Designing a minibinder against an iron-containing alcohol dehydrogenase

The surface this binder covers runs from the target's N-terminal loop across several helices and the loops between them, mixing hydrophobic side chains with arginines, histidines and exposed backbone. The target is an iron-containing alcohol dehydrogenase from Hyphomicrobiales, possibly just one domain of it, and the binder is a three-helix protein of 93 residues.

Target sequence: MIVIERAARQAMMLGATHAGLAVSNTSTALIHGLSRPIGAFFHVPHGLSNAMLLPLVTEYSLSAAPAGYAAAARALGWATGATGDEEAGRALVRGFRDLNDRLKVPTPKAYGLDEDTYFRLRPEMASQALASGTPGNNPRIPTEDEIVRLYEIAWDGGAIGA

Starting binder: SSEEREEAAAEFVEEAVEALEEASEELSEAGEESEDDPELREEAKEEADEEISDLIELLLELAMLKPVTDEQRRQVFKTIIELWEEILERFFG

In silico complex, binder last:
């Protein structure tokens, strides 16, 4: 039997205890919400599908929390303090894309999902994602149609825009 | 107090990095133990995959944590990214 401790979850508990870590509006809930239907229909490992969605969901959410995402970019060293918040947020998205590229995180297409099935199931996956309730915790709360669009863009690692 | 918050932040950073480095050792051991056993390999991949999910959550939440300085955040972020890279290379490469 293989046992690996949940180190990141332990670190989050330590932050709450020692540093007053407060839950904030982040992309995490939306990433998880979109990932679960992909796993249910296509058996993509959940952590891997979260990684697939990280850049896109961050890009989708930027306009709703520009200061927070800019702070994240600066904390990661992907933007400086002189960079404006809008530019810093775009640097965050580029940084996550670059990270996925360097780490060879596949797109759904590259992972080998059946294209016809994926596109046909987008409305059902969007419905399941919303039913989970977690998209409501994202800084930018998506509609069902927006989630269908996000699944379309995610297929081959696309971007919403510049 | 300011001094208490600074000490708490330093303890958090030290303990978080230690926990993440211990996970790296556990992943290395799991990779070696499962190398020639497909069932153990699938178990190790599942455990490692759950850690990826938690690492992404930690990364995003830590970015917003105010008592911690940007230097302290970067220290933990570096460890998060290194562990994430190791998981992907060992189990999903």

Every structure here is a prediction, and every change in binding comes from a computational model's assessment of the interface, not from measurement. Each trial mutates the parent, meaning the best binder so far.

1. What do Ala44→Leu, Leu60→Thr and Ile81→Leu do? Binder Ala44 rests on the target's Ile2, Leu60 on its Ser27, Thr28, Leu54 and Phe96, and Ile81 on its Leu99. The variant ranks lower and cannot be placed reliably. Threonine may cover Leu60's partly hydrophobic site poorly, though any of the mutations could be responsible.

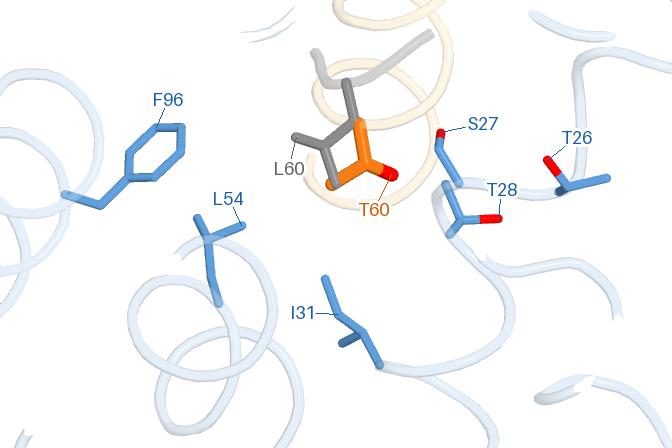
Leu60→Thr near the target's Ser27, Thr28, Leu54 and Phe96, with the old side chain gray, the new one orange and target residues blue. In every panel, a dashed line is a polar contact in that particular model; the text follows the consensus of the predictions, so the two can differ.

2. How does the binder take Leu58→Phe, Glu61→Ala, Arg74→Gln and Trp84→Ile? Leu58 touches the target's Ala8, Ala11 and Met12, Glu61 grazes Met12, Arg74 meets Ala75, and Trp84 lies across Ala51, Leu54, Leu99 and Leu103. The set is predicted to impair binding. No dependable pose emerges, leaving the cause open.

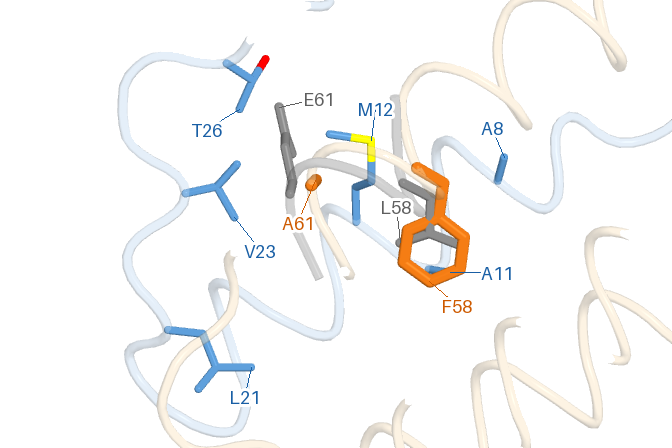
Leu58→Phe and Glu61→Ala near the target's Ala8, Ala11 and Met12.

3. What about Leu20→Lys, Leu40→Ile and Glu43→Met? Leu20 sits against the target's Ala7, while Leu40 and Glu43 meet its Ile2, the glutamate also hydrogen bonding to that residue's backbone. This design ranks lower. Its placement is uncertain, but methionine could not keep the side-chain hydrogen bond, which may contribute.

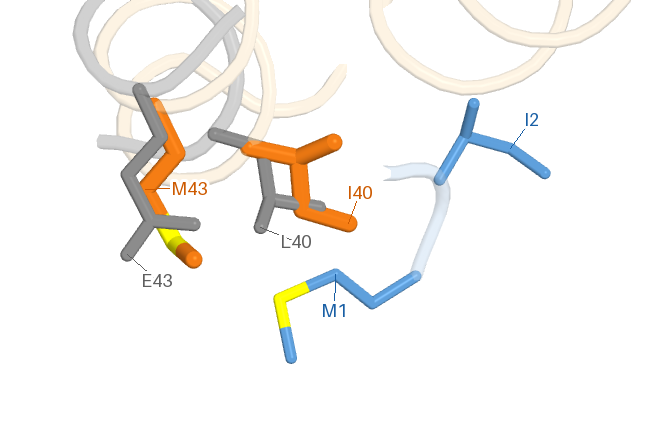
Glu43→Met and Leu40→Ile beside the target's Met1 and Ile2.

4. Where do Ala44→Gln and Arg74→Thr lead? The old residues touch the target's Ile2 and Ala75, respectively. Predicted binding diminishes sharply, again without a trustworthy pose. Both replacements for Ala44 have been larger and both for Arg74 shorter and uncharged, so crowding or lost reach is possible.

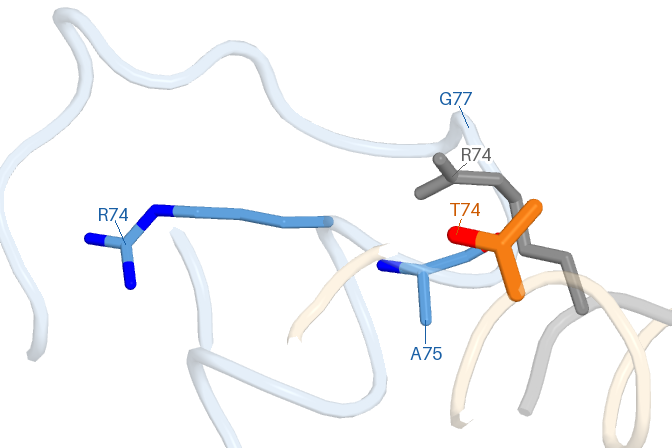
Arg74→Thr near the target's Arg74, Ala75 and Gly77.

5. What follows from Ala16→Arg, Ala23→Glu, Glu57→Asp and Leu88→Phe? Ala16 brushes the target's Ala11 and Leu14, Ala23 brushes Ala7, Glu57 lies on Met12 and Thr28, and Leu88 meets Leu103. The combination ranks higher and becomes the parent. Asp57 hydrogen bonds to target His32, Glu23 reaches Arg6, and Phe88 spreads over Leu48, Leu103 and Val105, while Arg16 only skims Leu14. Acids near basic groups and a ring on a hydrophobic patch plausibly outweigh the contacts lost elsewhere.

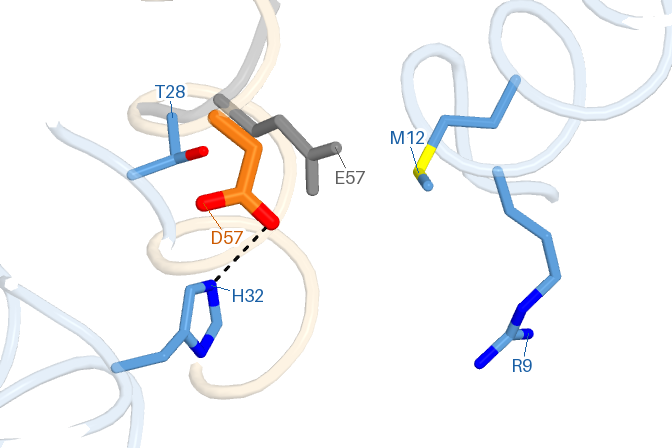
Glu57→Asp among the target's Arg9, Met12, Thr28 and His32.

6. How do Arg16→Met and Glu23→Ala compare? Arg16 has only its light touch on the target's Leu14, and Glu23 lies against Arg6. The pair is predicted to diminish binding. The binder shifts, putting Met16 on target Ala8 and Ala11 and Ala23 on Ile4. Removing an acid from beside the arginine may cost more than the new packing returns.

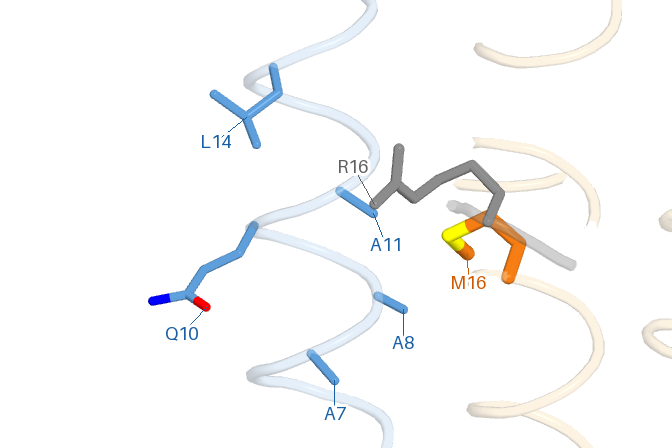
Arg16→Met near the target's Ala8, Ala11 and Leu14.

7. What comes of Ala8→Gly, Glu11→Tyr, Leu20→Phe and Glu23→Lys? Of these, only Glu23 has a steady partner in the parent, the target's Arg6. The result ranks lower. In a shifted pose, Tyr11 finds target Arg9, Met12 and Met13, and Gly8 grazes Met12 and Ala16, but Phe20 and Lys23 make no lasting contact. Lysine may be repelled by Arg6, and glycine tends to loosen helices.

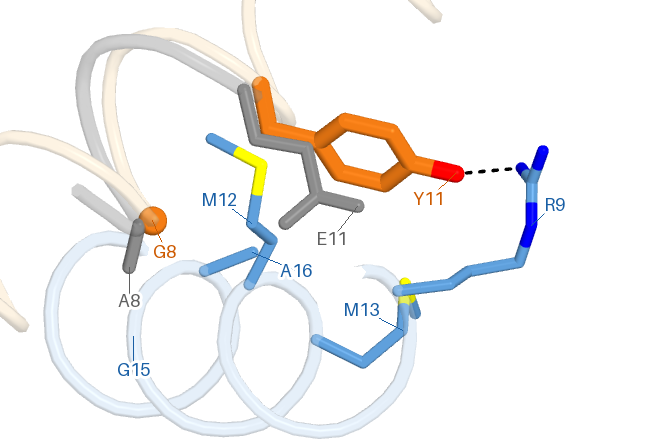
Glu11→Tyr and Ala8→Gly near the target's Arg9, Met12, Met13 and Ala16, with the old binder laid onto the new pose.

8. What happens with Asp49→Tyr, Leu59→Trp and Lys66→Val? Asp49 touches the target's Pro45 and Gly47 and hydrogen bonds to the backbone of His46, Gly47 and Leu48. Leu59 meets target Phe96, and Lys66 has no regular partner. The variant ranks far lower. As the pose moves, Trp59 keeps Phe96 and Val66 stays unengaged, while Tyr49 touches Pro45 and Leu48 without the hydrogen bonds. That loss is a likely cause, since a small carboxylate suits backbone NH groups at the start of a helix.

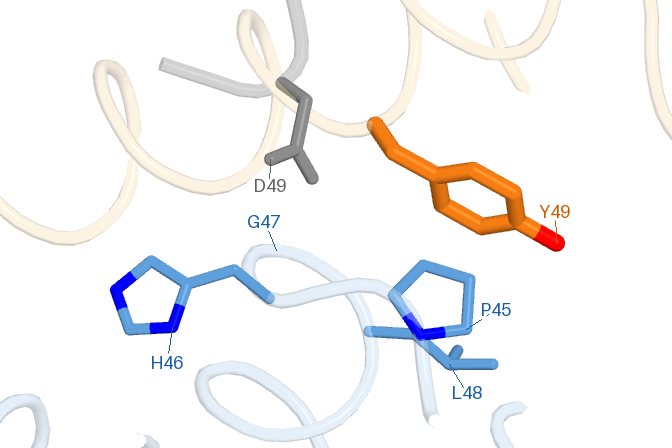
Asp49→Tyr beside the target's Pro45, His46, Gly47 and Leu48.

9. How do Glu15→Thr, Leu60→Asn and Lys66→Ile fare? Leu60 now sits on the target's Thr28 and Leu54, and the other two lack stable contacts. They are predicted to impair binding severely. The binder repositions, with Thr15 on target Met12 and Ile66 grazing Leu21. Asn60 keeps Thr28 but loses Leu54, suggesting, as threonine did, that a polar residue fits poorly here.

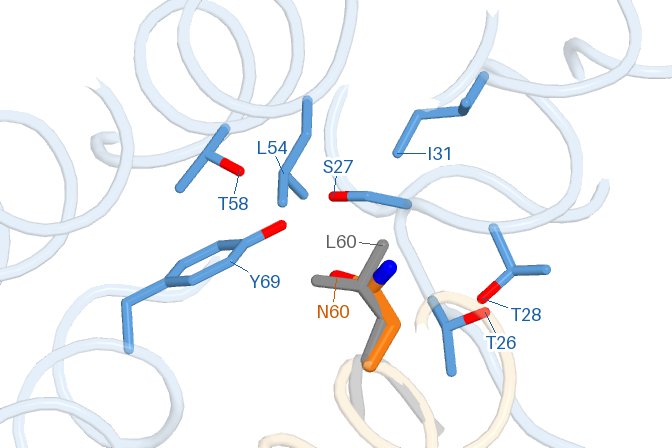
Leu60→Asn near the target's Thr28, Ile31 and Leu54.

10. What is the effect of Ile56→Val, Lys66→Ile and Arg73→Tyr? Ile56 nestles against the target's Asn50, Ala51 and Leu54, Lys66 is unengaged, and Arg73 skims Ala71 and Ala75. This design falls far down the ranking. The pose changes, Val56 only brushes target Ile31, Asn50 and Leu54, and neither Ile66 nor Tyr73 finds a partner. Valine may underfill the site. Replacing Lys66 also recurs in large drops, which its contacts do not explain.

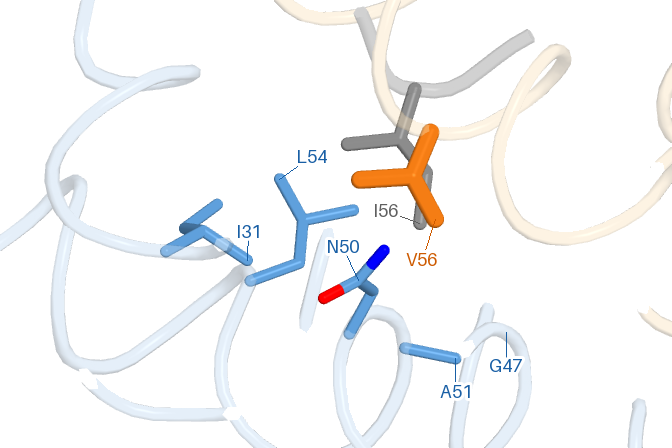
Ile56→Val near the target's Ile31, Asn50, Ala51 and Leu54.

11. And Ile52→Leu with Leu59→Met? These residues rest on the target's Gly47 and Phe96, respectively. The pair is predicted to boost binding and is carried forward. Both keep their partners, while binder Ala8, Phe12 and Asp54 gain packing on target Ala19, Gly15 and Arg9, and Ile56 loses Leu54. Reshaping hydrophobic side chains without adding bulk may seat the helix better, though the local contacts do not show why.

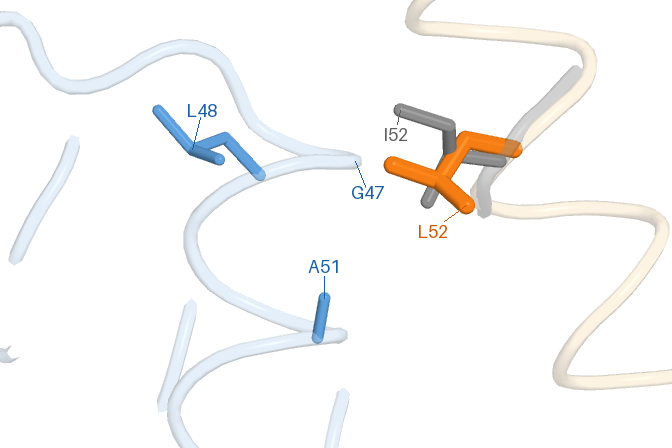
Ile52→Leu beside the target's Gly47, Leu48 and Ala51.

12. How does the parent respond to Asp54→Leu, Leu58→Phe, Leu60→Ala and Leu65→Ala? Asp54 forms salt bridges with the target's Arg6 and Arg9, Leu58 meets Met12, Leu60 meets Thr28 and Leu54, and Leu65 meets Leu21 and Val23. Predicted binding is heavily impaired. In the altered pose, Ala60 just grazes target Thr26 and Thr28, and the others lose steady contact. Giving up charge pairing and hydrophobic packing together probably accounts for the drop.

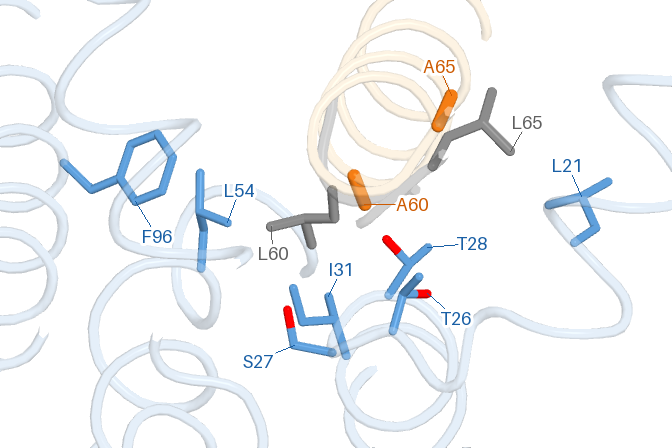
Leu60→Ala and Leu65→Ala near the target's Leu21, Thr26, Thr28 and Leu54.

13. What do Ser53→Ile and Glu61→Tyr bring? Ser53 hydrogen bonds to the target's Asn50, and Glu61 lies against Thr26. The design ranks much lower. Ile53 lands on target His46 and Gly47 and Tyr61 on Leu14, as the binder moves and sheds first-helix contacts. Isoleucine has no hydroxyl for Asn50, and either larger residue could displace the helix.

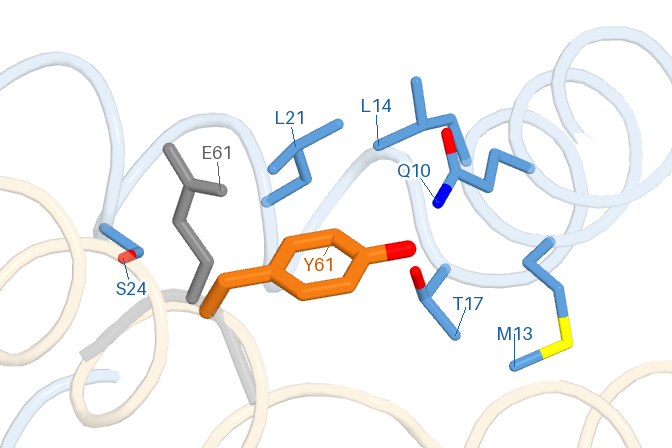
Glu61→Tyr near the target's Met13, Leu14 and Thr17, with the old binder laid onto the new pose.

14. Where do Glu61→Tyr, Ile81→Trp and Trp84→Tyr leave things? The old residues touch the target's Thr26, its Leu76, and its Leu54, Leu99 and Leu103, in that order. The model predicts greatly diminished binding. Trp81 reaches target Trp78 and Leu99, Tyr84 loses Leu54, and Tyr61 has no steady partner. The pose shifts and first-helix contacts slip again, which casts suspicion on the shared Tyr61.

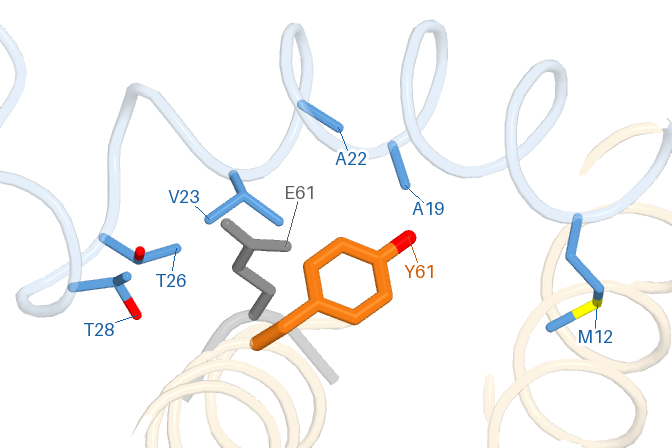
Glu61→Tyr near the target's Met12, Val23, Thr26 and Thr28.

15. What results from Ala30→Phe, Ser53→Tyr and Arg74→Tyr? Ala30 touches the target's Ile4, Ser53 hydrogen bonds to Asn50, and Arg74 lies on Ala75 and hydrogen bonds to its backbone. The trio ranks far below the parent, with no reliable placement. Like isoleucine, tyrosine may be too bulky for Ser53's position, although all three rings arrive together.

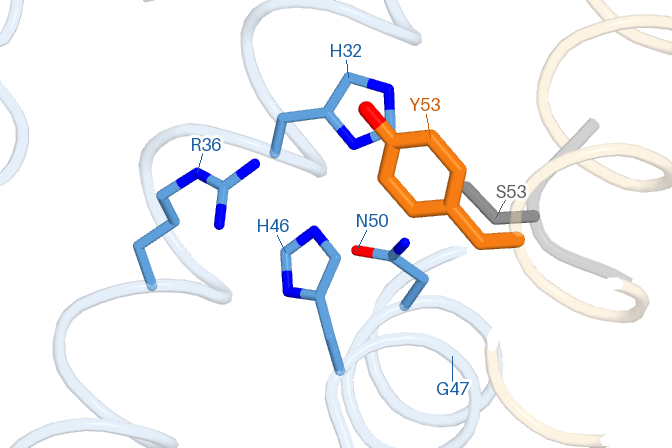
Ser53→Tyr near the target's His32, His46, Gly47 and Asn50.

16. What happens with Ala30→Ile, Met64→Phe and Trp84→Ile? Ala30 meets the target's Ile4, Met64 lies among Thr26, Ala65, Gly68 and Tyr69, and Trp84 covers Leu54, Leu99 and Leu103. These mutations are predicted to improve binding and are kept. Ile30 touches both target Ile2 and Ile4, Phe64 retains the methionine's partners, and Ile84 merely brushes Leu103. Fuller packing on the N-terminal loop and a flat ring over Gly68 may offset the tryptophan's lost contacts. Trp84→Ile also appears in the lower-ranked trial 2, so its own effect is unclear.

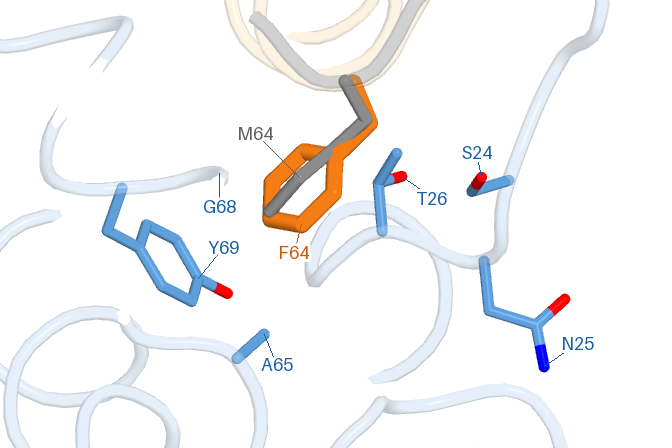
Met64→Phe among the target's Thr26, Ala65, Gly68 and Tyr69.

The best design combines the mutations from trials 5, 11 and 16. It ranks far higher than the start, and its interface is predicted with confidence.

Final binder: SSEEREEAAAEFVEERVEALEEESEELSEIGEESEDDPELREEAKEEADEELSDLIDLMLELAFLKPVTDEQRRQVFKTIIELIEEIFERFFG

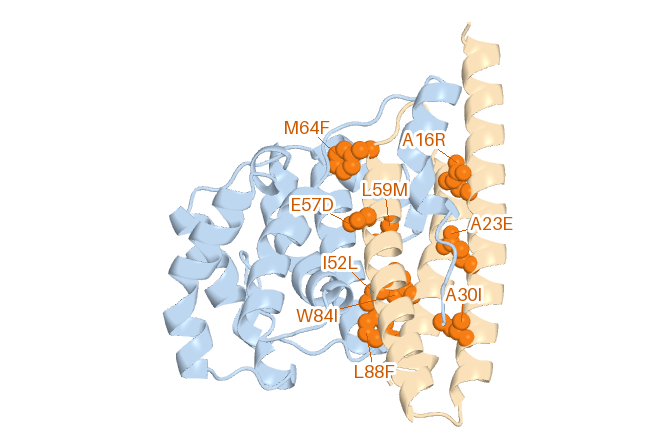
The whole final complex, with the target pale blue, the binder pale orange and side chains that differ from the start as orange spheres.

No mutation is tested alone, so the lessons rest on patterns. The predictions favor a second binder helix with precisely placed polar groups: Asp49 on the backbone of target His46 to Leu48, a small Ser53 at target Asn50, and Asp57 at target His32. Acids suit the target's arginines, with binder Glu47, Glu50 and Asp54 pairing with Arg6, and Asp57 and Glu61 with Arg9. Binder Glu23 lies alongside Arg6 and hydrogen bonds to the nearby backbone.

Around these, the predictions favor hydrophobic side chains sized to their sites. Binder Leu52, Ile56, Leu58, Met59 and Leu60 meet target Gly47, Ala51, Met12, Phe96 and Leu54, respectively. Ile30 covers the target's N-terminal isoleucines, Leu65 its Leu21 and Val23, Phe64 its Gly68 and Tyr69, and Phe88 its Leu48, Leu103 and Val105.

The predictions weigh against removing the acids at binder positions 23, 49 and 54, shrinking Ile56 or Leu60, making position 60 polar, and adding bulk at 44, 53, 58 or 61. They also favor leaving binder Lys66 and Arg74 in place, for less certain reasons.